# Review of a nanobody against an Anaerosphaera DUF2922 protein

The surface this nanobody covers is a strand and its neighbouring loops on a DUF2922 domain-containing protein from Anaerosphaera, mostly hydrophobic with an aspartate at one end. All structures and outcomes here are computed, and none has been checked by experiment.

Target: MENAKSLELELSDVNEKVLKLSMFDPKDDIAREDIVNFEQAIVSSNVFLGPTGNIKEVSKAYIKEINIKEIL

Starting nanobody: QVKLEESGGGSVQTGGSLRLTCAASGRTRSIGYVGWFRQAPGKEREFVSGIQWRASGTGYADSVKGRFTISRDNAKNTVDLQMNSLKPEDTAIYYCAASQLDYAGELQSLYKYWGQGTQVTVSS

Folding the sequences together gives this model.
């Protein structure tokens, strides 16, 4: 059981295949410009290789937050 | 703020074994992936092995496959590297590093937190 907050990213390659990536404990005020900057850095540097080619974009980004209240 | 401390380094003869431990403290909820890197004298720092903190994925450099085993203990906040069949070429300073990403692999720029390193020396 874990209380966790993560930034969930889907990175699409040039053939539309998706690489999923999670960043744990993201900053509290993630905004659209943070995602755009991350995308530009990834695309320009090719640090991630997609399932079938180079990453072309971040096609989805969202915050996932799980809160667990333990009764026993 | 995550603090990483390596231990278990030392000197052994060729064919020997060592077990390195990386202890994480501080804001450990930030950890997604832990990697071991090493730097031999006169060489660039290179990836050795990595492990996902919250899943089962592991990775190894070709030069250590079959000889080194990475494992983790989330209760103790530790990652161990069991190094068997050691060779003189394994002589290096070994660094523990952590990323907030759930996968960072050999990409050193993705690791935000670094330990100070522990010396491993393998004599012939």
């Amino acid at each position: 059981m874990e209380n966790a907050k993560s930034l969930e990213l889907e990175l699409s390659d040039v053939n539309e295949k998706v690489l999923k990536l999670s960043m744990f404990d993201p900053k509290d005020d993630i905004a659209r410009e943070d995602i755009v900057n991350f995308e530009q850095a990834i695309v320009s540097s090719n640090v991630f290789l997609g399932p079938t080619g180079n990453i072309k974009e971040v096609s989805k980004a969202y915050i996932k937050e799980i809160n667990i209240k333990e009764i026993l | 703020q995550v603090k990483l401390e390596e231990s278990g380094g030392g000197s052994v003869q060729t064919g020997g074994s060592l077990r390195l431990t990386c202890a994480a403290s501080g804001r450990t909820r930030s950890i997604g992936y832990v990697g071991w890197f090493r730097q031999a004298p006169g060489k660039e720092r290179e990836f050795v092995s990595g492990i996902q903190w919250r899943a089962s994925g592991t990775g190894y450099a070709d030069s250590v496959k079959g000889r080194f085993t990475i494992s983790r203990d989330n209760a103790k906040n530790t990652v161990d590297l069991q190094m068997n069949s050691l060779k003189p070429e394994d002589t290096a300073i070994y660094y523990c590093a952590a990323s907030q990403l759930d996968y960072a692999g050999e990409l050193q720029s993705l690791y935000k937190y670094w330990g100070q390193g522990t010396q491993v020396t393998v004599s012939s």

Numbering is sequential along each chain, with no antibody scheme. The target's strand includes L21 to F24 and leads into D25, while another loop presents V47 and F48. The binder meets D25 with CDR1, F24 with CDR2, and the strand and hydrophobic loop with CDR3. Every swap is in the binder, and each candidate is made from and compared with the incumbent, the best design so far.

1. R54I, D102N and L110E give a predicted loss. I54 still rests against target F24, and N102 keeps the aspartate's hydrogen bonds to target S22. Position 110 moves from target F48 to V47, while binder L101 picks up F48. A charge beside these hydrophobic residues may be costly, though the swaps are not separated.

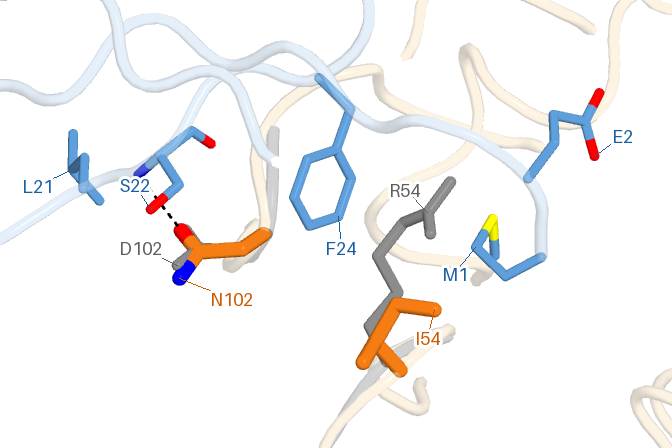
D102N and R54I near target S22 and F24, with old side chains gray, new ones orange and target residues blue. Here and below, any dashes link polar atoms that lie close in one sampled model; the description keeps to bonds found in a majority of the models.

2. With R54F, L101W and D102L, the predicted loss is large. The original residues cover target L21 through F24, but the candidate has no reliable placement. Tryptophan may be too bulky for the leucine's site, and L102 cannot hydrogen bond through its side chain.

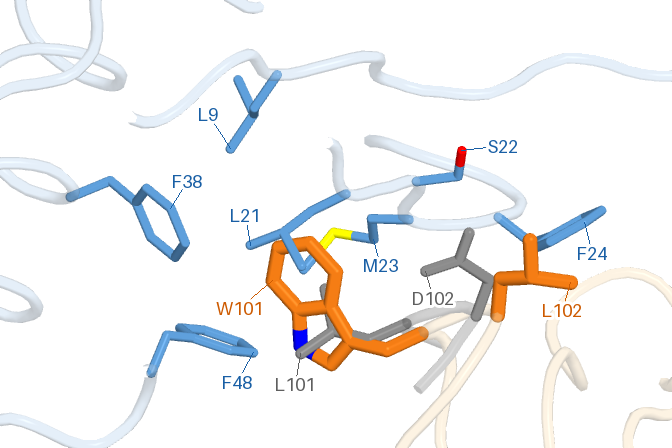
L101W and D102L among target L21, S22, M23 and F24.

3. I31T with R54L also brings a large predicted loss. In the incumbent, CDR1's I31 only grazes target F24, while R54 lies against it. The new complex is too uncertain to show which swap matters.

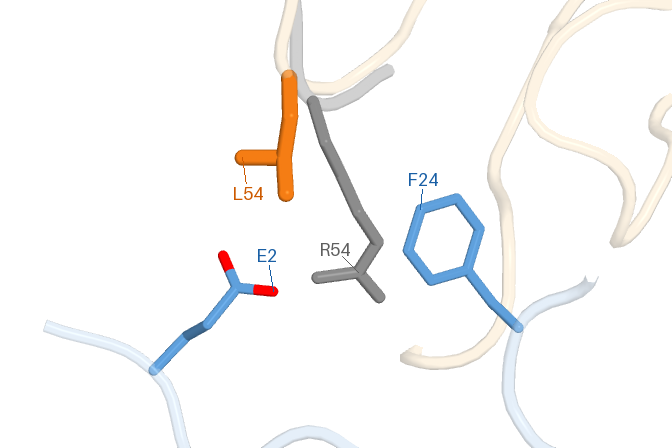
R54L near target E2 and F24, overlaid on the incumbent's pose.

4. L101V and Y103N produce a predicted loss. Leucine spans target L21 and M23, whereas the shorter valine reaches only M23. Position 103 stays peripheral, and binder L107 gains target F48. Reduced reach at 101 may contribute.

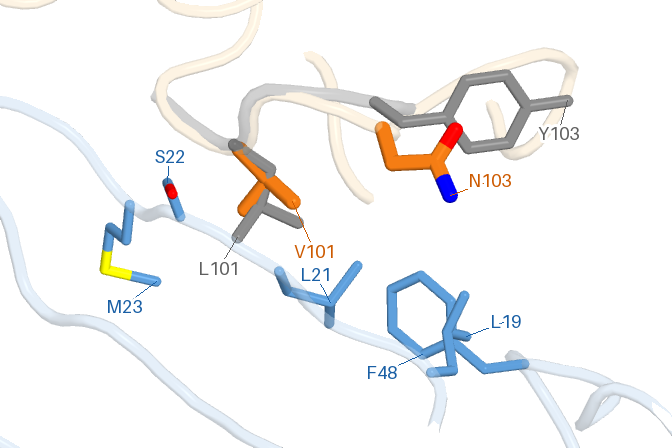
L101V and Y103N beside target L21, M23 and F48.

5. Q100F, D102Y and Y103I lead to a large predicted loss. In the incumbent, Q100 and D102 pair backbone to backbone with target F24 and S22, as neighbouring strands do. Aromatic rings might disturb that pairing, but no dependable pose emerges to confirm it.

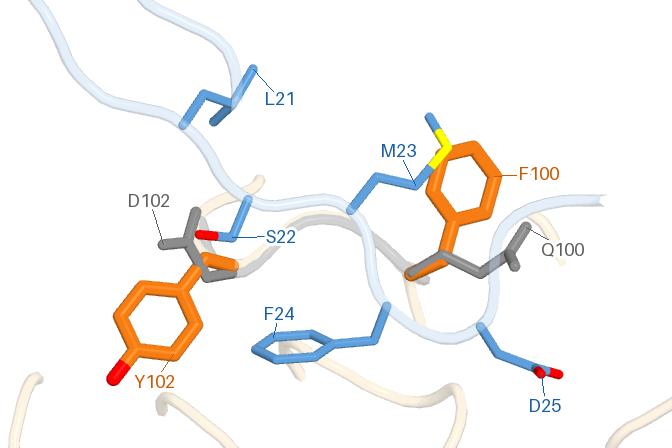
Q100F and D102Y along target S22 to D25, overlaid on the incumbent's pose.

6. For R27F with L110Y, the outcome is a large predicted loss. Phenylalanine cannot replace R27's salt bridge to target D25, and tyrosine adds bulk where L110 meets target F48. Either could explain why the binder's position becomes uncertain.

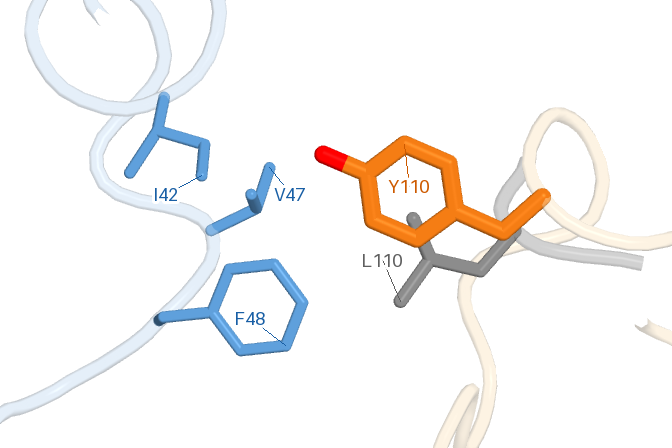
L110Y near target I42, V47 and F48.

7. G32N, D102L and Y103I come out as a large predicted loss, with no trustworthy pose. G32 in CDR1 sits at the fringe of target F24, where a side chain may not fit. Position 102 again loses its polar side chain beside target S22.

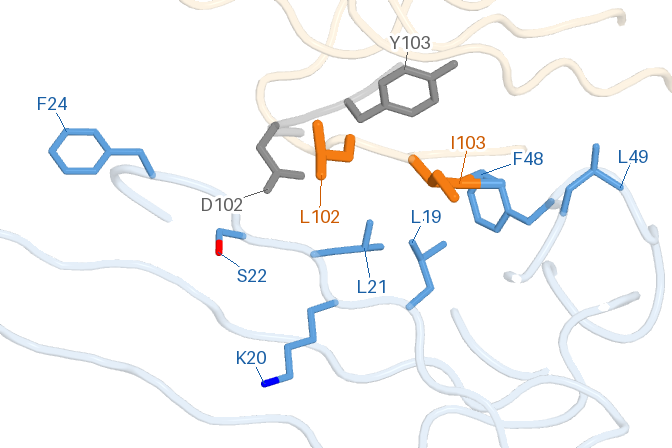
D102L and Y103I near target L21, S22, F24 and F48.

8. S30I and L101Y yield a predicted loss. Y101 keeps target L21 and M23 and extends to F38, in a helix, and nearby CDR3 residues add contacts too. However, I30 lacks serine's hydrogen bond to target D25, and binder R29 loses its salt bridge there. Those changes, or tyrosine's hydroxyl in a hydrophobic site, may outweigh the added packing.

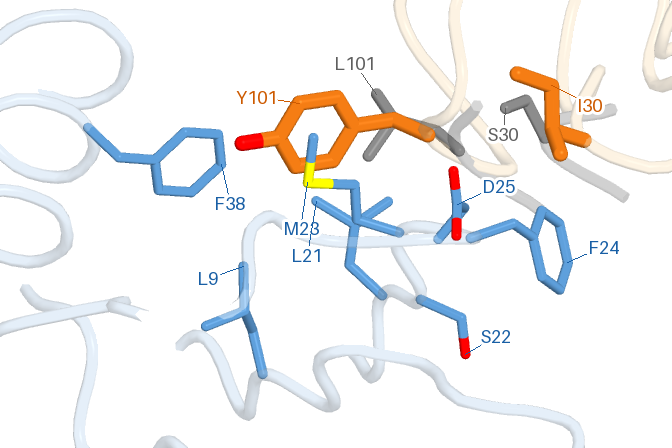
L101Y and S30I with target L21, M23, D25 and F38.

9. R29H, L101T and Y103R leave the prediction about level, and the incumbent stays. The salt bridge from 29 and hydrogen bond from 30 to target D25 disappear, and T101 retains only target L21. R103 settles against target L19 and L21, perhaps compensating. Those CDR1 bonds appear dispensable in this combination.

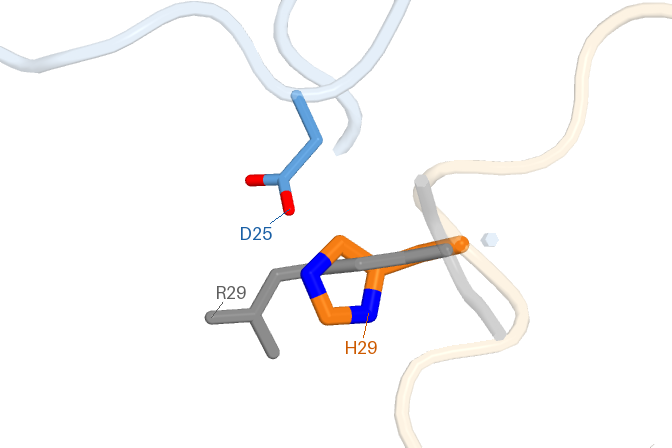
R29H beside target D25.

10. A large predicted loss follows G32L, D102Y and L107M. The first two enlarge residues next to target F24, and the third alters the contact with target V47. Crowding is plausible, though the model cannot place the binder with confidence.

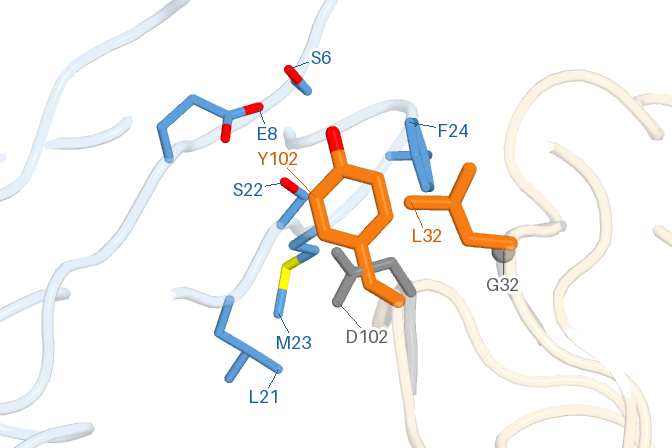
G32L and D102Y near target S22 and F24, overlaid on the incumbent's pose.

11. S30L with Q100M is another large predicted loss, leaving the pose unresolved. Both replace polar residues that hydrogen bond to target D25, in Q100's case to its backbone and that of F24. Hydrophobic side chains may suit this end of the strand poorly.

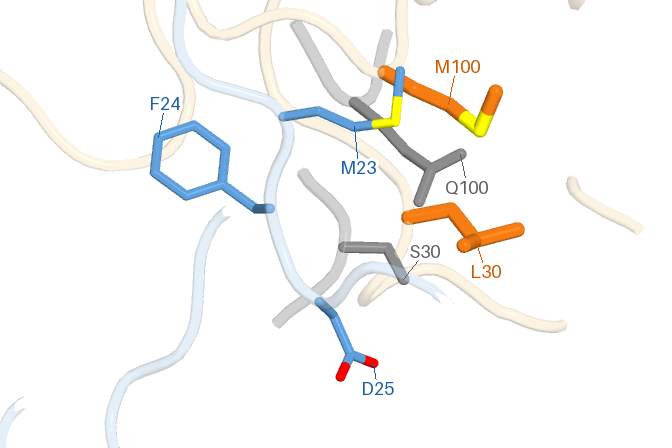
Q100M and S30L beside target M23, F24 and D25.

12. R29Y, S30G and L101F deliver a predicted gain, and this candidate becomes the incumbent. F101 keeps target L21 and M23 and adds F38 and F48, while binder Q100 gains M23. Y29 trades the D25 salt bridge for contact with target E2, and G30 merely brushes F24 and D25. A nonpolar ring filling the hydrophobic patch is a likely reason, although the CDR1 swaps may share the credit.

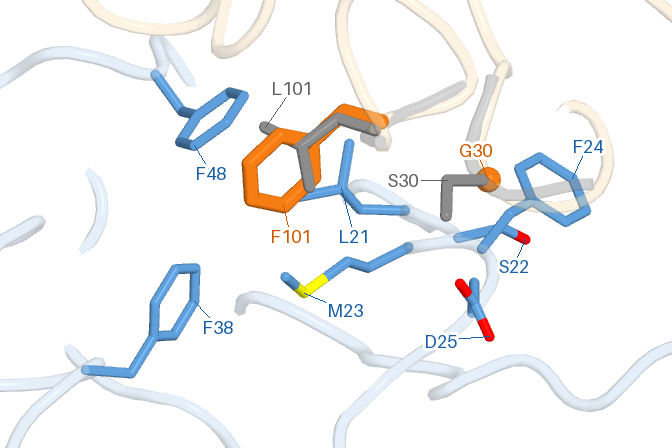
L101F and S30G with target L21, M23, D25, F38 and F48.

13. Y29H, R54E and D102H result in a large predicted loss. They replace residues touching target E2, F24 and S22, and no credible pose remains. Reversing the charge at 54 near acidic E2 could be unfavorable, as could a ring at 102.

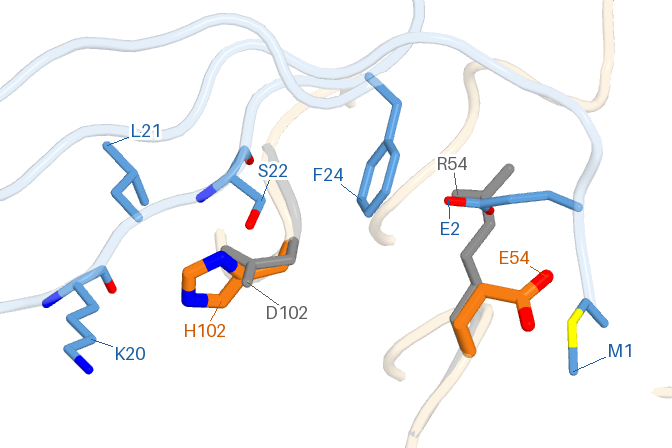
R54E and D102H near target E2, S22 and F24, overlaid on the incumbent's pose.

14. The predicted loss from G30I, R54F and D102W is large too. All three put bulky hydrophobic groups where the incumbent approaches target F24. The placement is unreliable, so a clash is only a possible explanation.

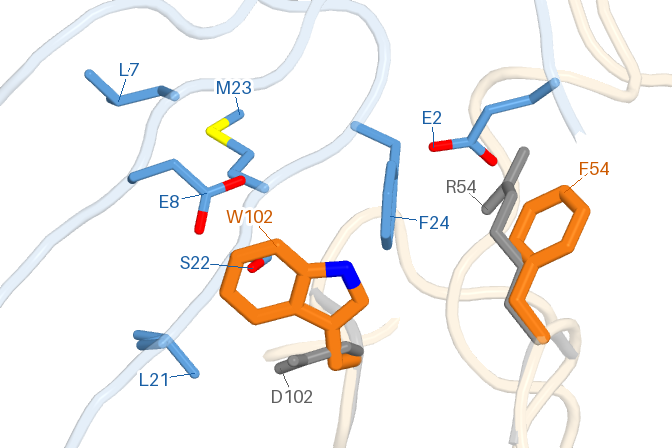
R54F and D102W around target S22 and F24, overlaid on the incumbent's pose.

15. D102S, G105Y and E106N make a predicted gain, and all are carried forward. S102 preserves the hydrogen bonds to target S22 but no longer leans on F24. Positions 105 and 106 have no lasting target contact before or after. The contacts do not explain the gain, which might reflect loop shape or the removal of negative charge.

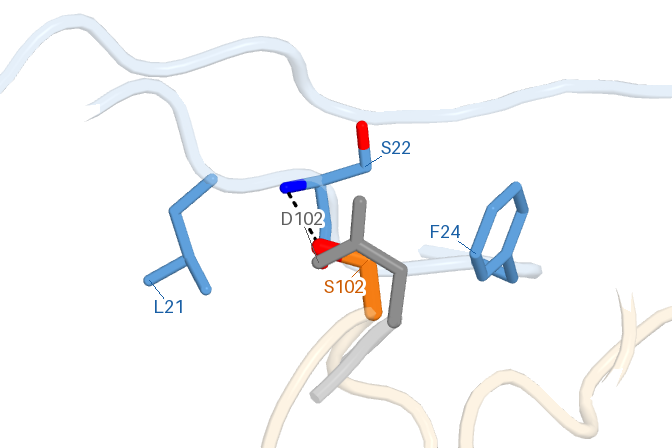
D102S beside target L21, S22 and F24.

16. Q52E with L107A gives a predicted gain and a new incumbent. Position 52, in CDR2, makes no stable contact in either form, and alanine gives up most of leucine's contact with target V47. A large side chain seems unnecessary at 107, but the contacts offer no reason for the improvement.

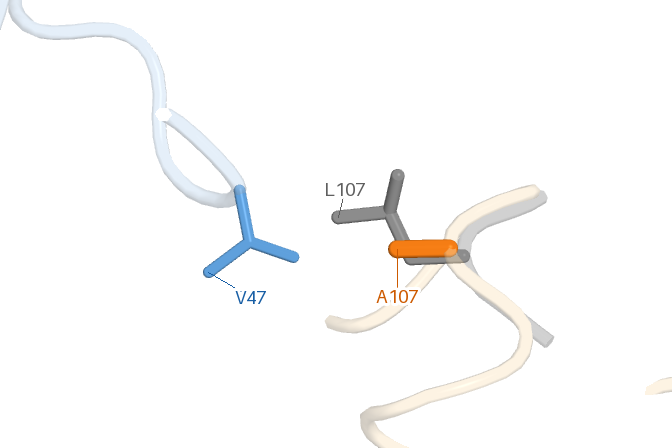
L107A next to target V47.

17. R27F, G32S and S102N cause a large predicted loss, without a convincing pose. They remove the salt bridge to target D25, add a side chain near F24 and enlarge the partner of S22. Asparagine kept the strand pairing in candidate 1, so suspicion falls more on the CDR1 swaps.

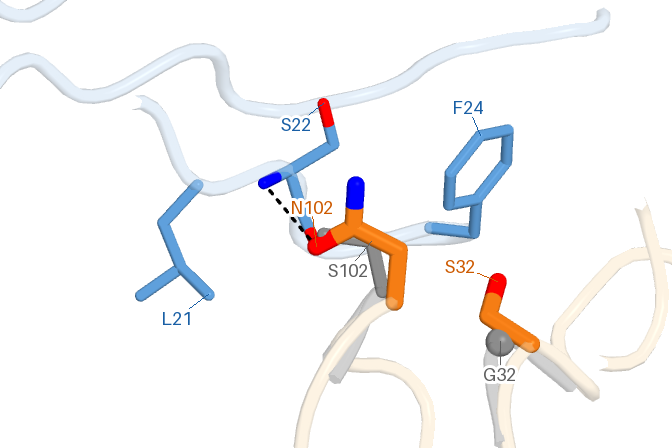
S102N and G32S near target L21, S22 and F24.

Candidate 16 is the best overall, a large predicted gain over the start with a confidently modelled interface. It carries R29Y, S30G, Q52E, L101F, D102S, G105Y, E106N and L107A. In this model, binder Y29 lies against target A4, K5, F24 and D25, and binder L110 covers target V47 and F48.

Final nanobody: QVKLEESGGGSVQTGGSLRLTCAASGRTYGIGYVGWFRQAPGKEREFVSGIEWRASGTGYADSVKGRFTISRDNAKNTVDLQMNSLKPEDTAIYYCAASQFSYAYNAQSLYKYWGQGTQVTVSS

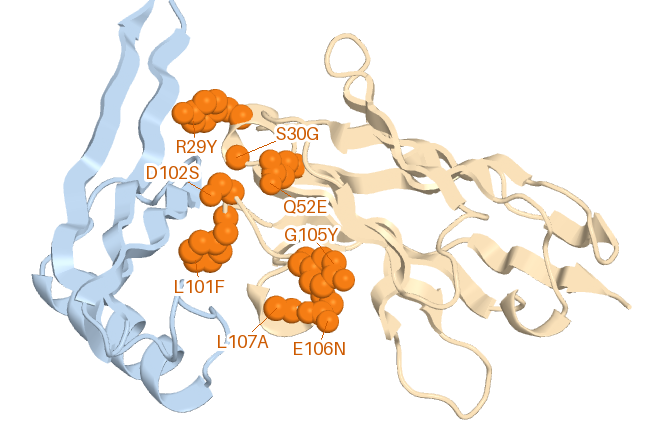
The final complex, with the target pale blue, the binder pale orange and side chains that differ from the start as orange spheres.

The predictions favor a CDR3 that pairs with the target's strand, using glutamine at 100 opposite F24 and D25 and a small polar residue at 102 opposite S22. Between them, phenylalanine at 101 fills the patch formed by target L21, M23, F38 and F48. Around this core they favor binder R27 for the D25 salt bridge, Y29 and R54 against F24, and L110 against V47 and F48, with small residues at 30 and 107.

They disfavor rings or leucine at 102, large hydrophobic groups at 30, any side chain tried at 32, and the replacements tried for R27, R54, Q100 and L110. Every swap came with others, so these preferences are inferred from combinations and none is established alone.